A nanobody against a Dietzia TfoX N-terminal domain-containing protein

The target is a TfoX N-terminal domain-containing protein from Dietzia: MAGDEALKAASRALAVSLPEDLLPVDIRTRAMFGGYMVYATVLDAPDEDFVSNPDRERGVAVINDGHLFLKQKSELDDRVGEIAELAPMYPGGANMWRVDAAHLDPVSDVLRELIVDMWRIEPKKKPRKPRTPRKPREK

The starting nanobody, numbered sequentially along its chain, is: EVKLVESGGGLVQPGGSLRLSCAASGSIFGSFNMGWYRQTPGKQRDLVADISINGNTNYGDSVKGRFTISRDNTKNTVYLQMNSLKPEDTAVYYCYGFLSISNTYWGQGTQVTVSS

Modelled complex:
């Protein structure tokens, strides 16, 4: 209980510093559950991905308890594992890559590159197929 | 697939109360962190209140002391009790569910209008 407010303050401090520290990657954060969702937009990315995803903004990380967590991706896990270790974001949660503090003060070039690559490999949503009605036609 | 369905929005006079509900369908409600955000035209969605799977709550500064979030895992539902409503609370209120970065869900929103 006593450390809970300190952990929230650490998360807020990281949420404030990351947008400046990750430039030129455009970072937006959103408060959630005492932490922050981290969204990225990469301005120099190929326009092909921009055309198919007009928002261009993608969720790439979460801040919780003063730590930055990245999702597991088979394409990046070997590289992320050099600067992070697997840990649950909260008790009972799935493991994510908790980034080593040495890469957050200041943000390392390796981490910045991994955020860009994480953004690039987020899967494009498939076009939704029209749903076939489940109920039989009447009459 | 998980769906979030909000209800309880509407028109209310200043000083009044409303209770929003968000029912989650699907197999794993008890694993979700759940919350409420609100949005006015031209602005980003702002946190109103959220509640973790452990029952820990957080509130936006403008609603502290007036709004209360709760959850009922037996009904797969999260509630937002909104008291002492002000015109500034007028917005579309969205239910939000979080399981992981790749498993987040938004409801379609319910309008709350606080006006004389």
């Amino acid at each position: 209980m006593a450390g809970d407010e300190a952990l929230k303050a650490a998360s807020r401090a990281l949420a404030v510093s990351l947008p400046e520290d990750l430039l030129p990657v455009d970072i937006r954060t959103r408060a959630m559950f005492g932490g922050y969702m981290v969204y990225a937009t990469v301005l120099d990315a190929p326009d092909e991905d921009f055309v198919s995803n007009p928002d261009r903004e993608r969720g790439v990380a979460v801040i919780n308890d003063g730590h930055l967590f990245l999702k597991q991706k088979s394409e990046l896990d070997d590289r992320v594992g050099e600067i992070a270790e697997l840990a649950p974001m909260y008790p009972g949660g799935a493991n994510m890559w908790r980034v080593d503090a040495a890469h957050l003060d200041p943000v390392s070039d390796v981490l910045r590159e991994l955020i860009v690559d994480m953004w690039r490999i987020e899967p494009k949503k498939k076009p939704r197929k029209p749903r076939t009605p489940r109920k039989p036609r009447e009459k | 697939e998980v769906k979030l369905v909000e209800s309880g929005g509407g028109l209310v006079q200043p000083g009044g109360s409303l209770r929003l509900s968000c029912a989650a369908s699907g197999s794993i409600f008890g694993s979700f962190n759940m919350g409420w955000y609100r949005q006015t035209p031209g602005k980003q969605r702002d946190l109103v209140a959220d509640i973790s799977i452990n029952g820990n709550t957080n509130y936006g500064d403008s609603v502290k002391g007036r709004f209360t979030i709760s959850r009922d895992n037996t009904k797969n539902t999260v509630y937002l009790q909104m008291n002492s409503l002000k015109p500034e609370d007028t917005a579309v209120y969205y239910c939000y569910g979080f399981l992981s970065i790749s498993n987040t869900y938004w409801g379609q929103g319910t309008q709350v209008t606080v006006s004389s």

All structures and binding effects described here are inferred by computation, not seen in experiments.

The first mutant combines D50N in CDR2 with L99Y in CDR3. Binder D50 lies against target F33 and hydrogen-bonds to its backbone, while the backbone of binder L99 bonds to target Y90. The pair is computed to be strongly unfavorable, and the starting design remains the incumbent. No reliable complex emerges. Asparagine may be a weaker backbone partner than charged aspartate, though the bulkier tyrosine could also be responsible.

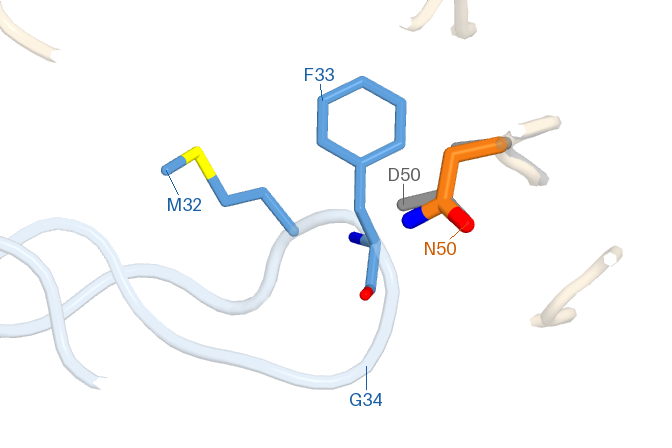
D50N overlaid on the incumbent's pose near target M32, F33 and G34, with the old side chain gray, the new one orange and target residues blue. These views use one predicted model apiece and draw its polar contacts as dashes; the description keeps to bonds found in a majority of the models.

D50N next appears with Y96R. Binder Y96, in CDR3, hydrogen-bonds to target R30 and rests against R30, M32 and F33. This mutant is predicted to weaken binding greatly and is set aside. Its placement is uncertain, but a positive charge facing target R30 is a plausible liability.

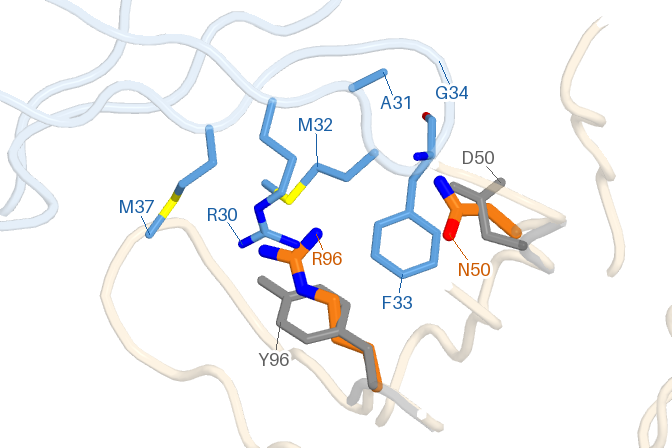
Y96R and D50N overlaid near target R30, M32, F33 and G34.

S31A alters a CDR1 serine with no consistent target contact, and I101V shortens a CDR3 isoleucine nestled among target M37, A61, V62, K71 and M96. The computed effect is very unfavorable, so neither is kept. The model finds no convincing arrangement. Valine may underfill this largely nonpolar pocket, although an indirect effect of S31A cannot be excluded.

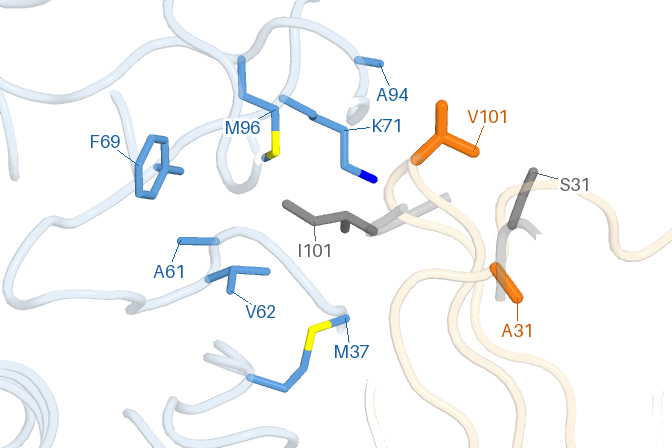
I101V and S31A overlaid, with target M37, A61, V62, K71 and M96.

N58D and F98W replace a CDR2 asparagine that hydrogen-bonds to target K8 and a CDR3 phenylalanine that touches target M32, F33, V62 and M89. Predicted binding weakens sharply, and the incumbent stays. The new contacts are unresolved. Aspartate should be compatible with a lysine, so suspicion falls more on the fit of the larger tryptophan.

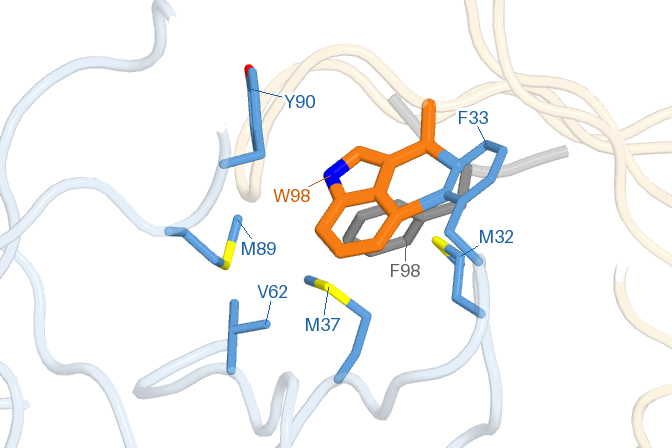
F98W among target M32, F33, V62 and M89.

I53K puts a charge on a CDR2 position that only grazes target Y90, while Y96W enlarges the ring beside target R30, M32 and F33. Together they are computed to be highly unfavorable and are dropped. There is no dependable pose to inspect, but tryptophan lacks the hydroxyl that probably links tyrosine to R30.

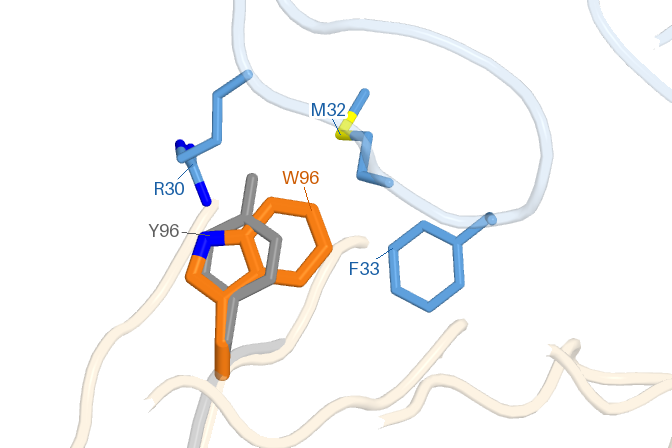
Y96W overlaid near target R30, M32 and F33.

I53R changes the same peripheral residue near target Y90, this time with F98H at the hydrophobic patch around target M32 and V62. The mutant is predicted to weaken binding substantially and is not retained. Its docking is unclear. Histidine keeps a ring but is smaller and more polar, which may suit those nonpolar neighbors poorly.

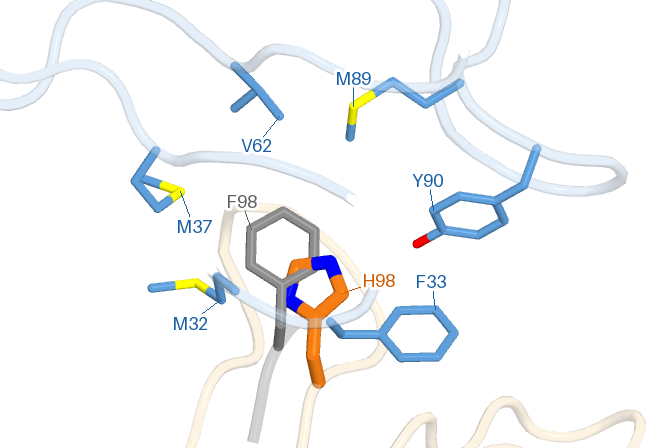
F98H among target M32, F33, V62 and M89.

N33I replaces the CDR1 asparagine touching target F33, and N58F replaces the hydrogen-bond partner of target K8. A large predicted loss of binding leaves the incumbent in place. No trustworthy interface is modelled. Phenylalanine cannot reproduce the bond to K8, and the part played by N33I is unknown.

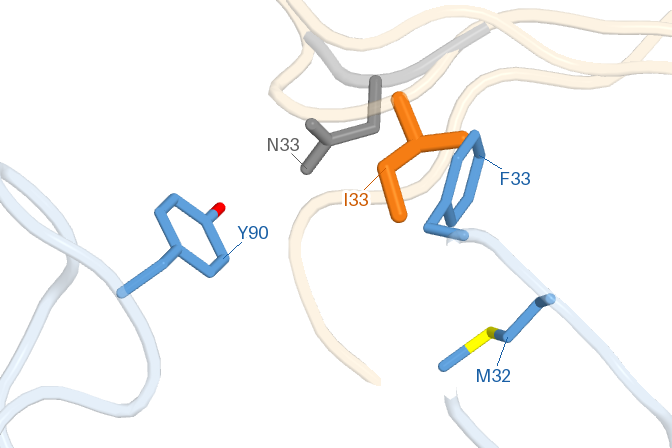
N33I overlaid near target M32, F33 and Y90.

S52I enlarges a CDR2 serine that just brushes target F33, and Y96P removes the aromatic ring beside target R30, M32 and F33. The combination is computed to be markedly unfavorable and is discarded. It has no settled pose. Proline offers neither the reach nor the hydroxyl of tyrosine, and it may distort the strand leading into CDR3.

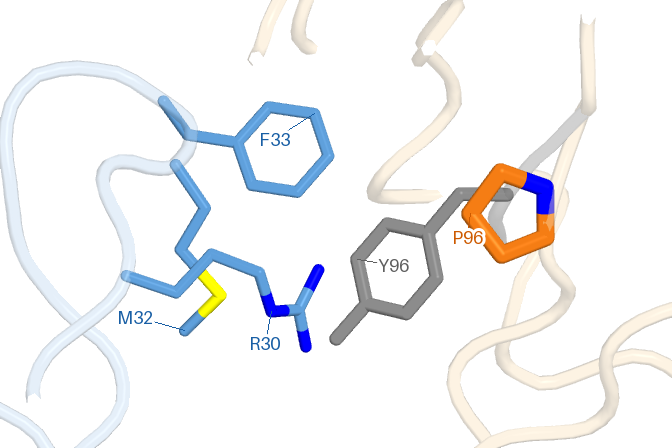
Y96P overlaid near target R30, M32 and F33.

N33P places proline at the contact with target F33, while I101L rearranges the side chain in the pocket around target V62 and M96. This is predicted to weaken binding, though less severely than the preceding mutants, and the incumbent holds. The complex is again uncertain. Leucine matches isoleucine in size but branches differently, so the pocket may be sensitive to shape.

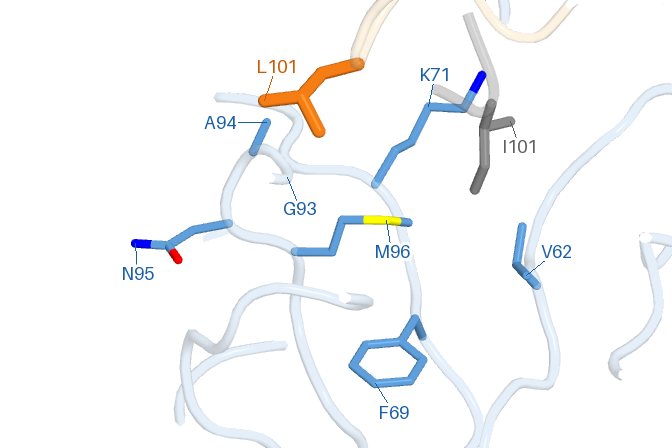
I101L overlaid near target V62, F69, K71 and M96.

Y96K replaces the tyrosine bonded to target R30, and T104A trims a CDR3 threonine in marginal contact with target M37. The pair is computed to be strongly unfavorable and goes no further. Although no reliable pose is available, lysine would both give up the ring and bring a like charge close to R30.

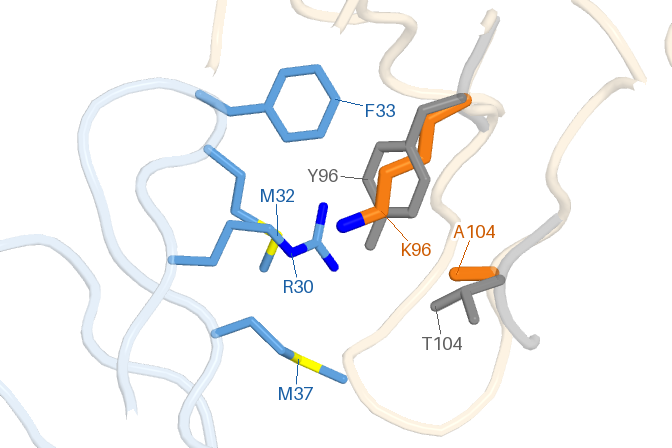
Y96K and T104A overlaid near target R30, M32, F33 and M37.

Y96W returns at the R30, M32 and F33 patch of the target, now with S102Q, which lengthens a CDR3 serine hydrogen-bonded to target K71. The mutant is predicted to weaken binding and is passed over. Its contacts cannot be assigned with confidence. The loss is smaller than when Y96W accompanies I53K, but neither pairing isolates the tryptophan.

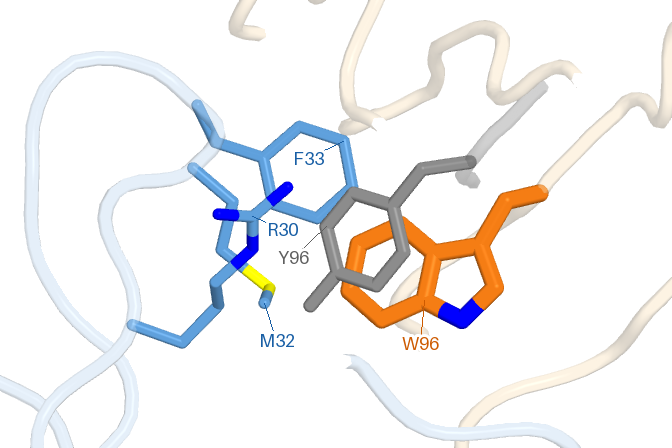
Y96W beside target R30, M32 and F33.

D50L removes the carboxylate that bonds to the backbone of target F33, and Y96K again replaces the ring next to target R30. Computed binding is far weaker, so the incumbent is unchanged. No clear binding mode remains. Neither new side chain is likely to preserve the hydrogen bond made by its predecessor.

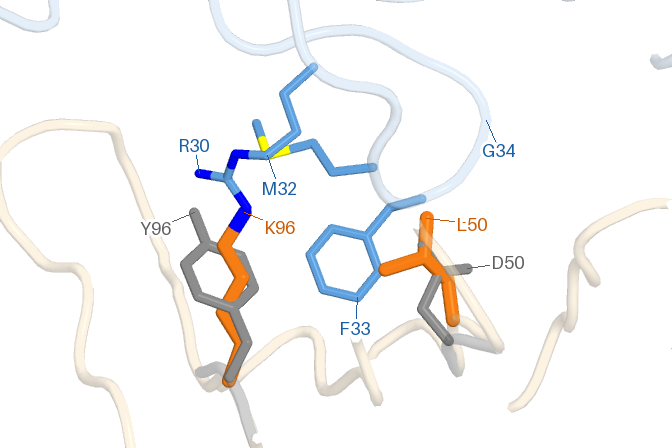
D50L and Y96K overlaid near target R30, M32, F33 and G34.

D50A and F98V shrink two binder residues that touch target F33, the latter also reaching target M32, V62 and M89. The result is computed to be very unfavorable, and both are left behind. The model cannot place this mutant reliably. Losing a backbone hydrogen bond along with a broad aromatic surface may leave too little to hold this region.

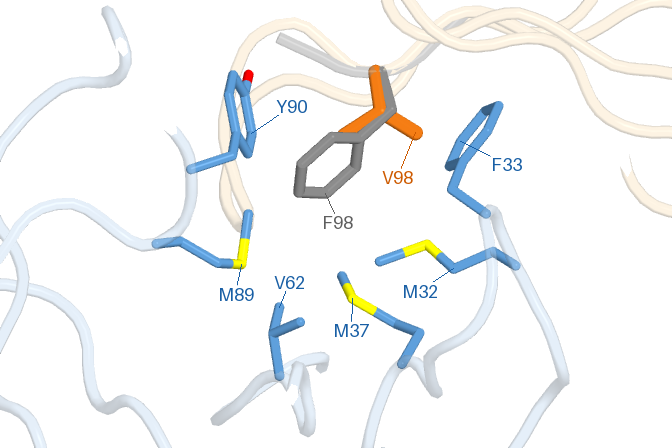
F98V overlaid among target M32, F33, V62 and M89.

S52K and T104E put long, charged side chains at binder positions that lightly touch target F33 and M37, respectively. The mutant is predicted to strengthen binding greatly and becomes the incumbent. The pose shifts: binder E104 forms a salt bridge with target R30, K52 lies against target F33 and Y90, and framework L47 picks up target A31. Glutamate supplies a complementary charge for R30, while the hydrocarbon stem of lysine can cover aromatic surface. Both plausibly help, and their shares cannot be separated.

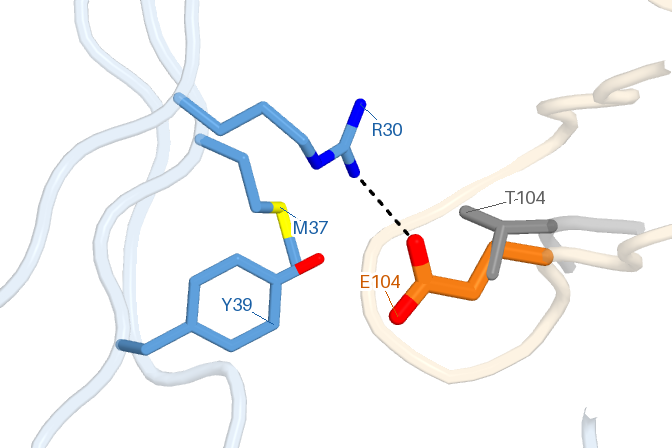
T104E with target R30, M37 and Y39.

On this background, N33S shortens the residue touching target F33, and S102R replaces a serine that now hydrogen-bonds to target K71 and E122. The pair is computed to be strongly unfavorable, so the incumbent with S52K and T104E stands. No credible pose results. Despite the nearby E122, arginine may be too bulky here or be repelled by target K71 and K73.

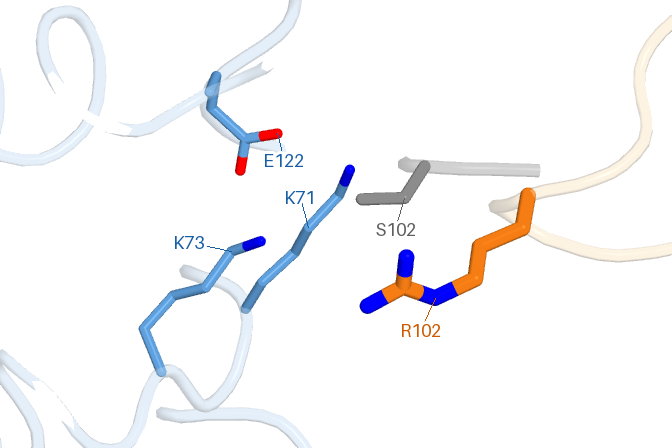
S102R near target K71, K73 and E122.

N33P and S102D alter the same positions, the contact with target F33 and the serine bonded to target K71 and E122. This mutant is predicted to strengthen binding, and both substitutions are carried forward. Binder D102 forms salt bridges with target K71 and K73 and touches P123, while P33 keeps the F33 contact. The pose moves again, with binder F98 trading target M89 for V62 and E104 gaining M37. Charge pairing with the lysines is the likeliest explanation, though it is not isolated. Proline is evidently tolerated on this background, which hints that I101L was the burden in the earlier N33P mutant.

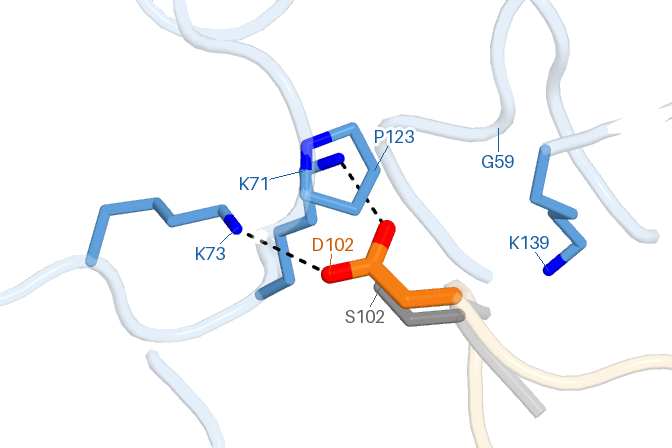
S102D with target K71, K73 and P123, the previous binder overlaid on the new pose.

The best design overall carries N33P, S52K, S102D and T104E. It has a confidently modelled interface and is predicted to bind far more strongly than the starting nanobody: EVKLVESGGGLVQPGGSLRLSCAASGSIFGSFPMGWYRQTPGKQRDLVADIKINGNTNYGDSVKGRFTISRDNTKNTVYLQMNSLKPEDTAVYYCYGFLSIDNEYWGQGTQVTVSS

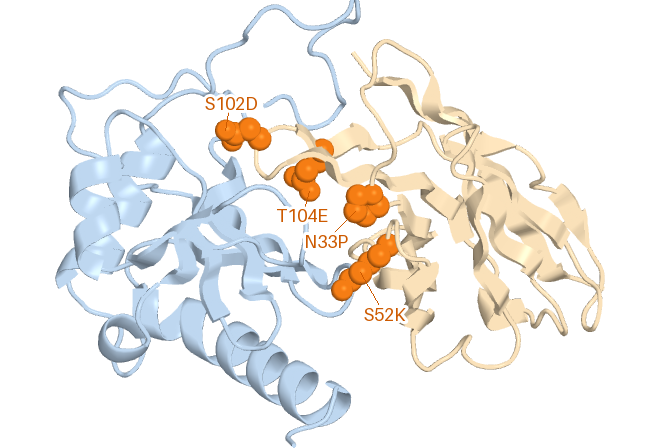
The final complex, with the target pale blue, the binder pale orange and side chains that differ from the start shown as orange spheres.

The predictions favor a preserved hydrophobic center flanked by acidic residues. In the binder's CDR3, that means tyrosine at 96 to hydrogen-bond with target R30 and cover M32 and F33, phenylalanine at 98 against target M32, F33 and V62, and isoleucine at 101 in the pocket lined by target M37, A61, V62 and M96. Around them, binder D102 pairs with target K71 and K73, and binder E104 pairs with target R30 while hydrogen-bonding to Y39.

Target F33 is also held by binder D50, which bonds to its backbone, and by the nonpolar surfaces of binder P33 and K52. Binder N58 provides a polar partner for target K8, and framework Y37, L47 and W106 support the stretch at target R30 and A31.

The predictions argue against positive charge at binder 96 or 102, removal of the aspartate at 50, and even conservative changes of size or shape at 96, 98 and 101. Every substitution was tried as part of a pair, so these preferences remain inferences. The predicted gains come from mutants that leave the center intact and give the target's basic side chains an acidic partner.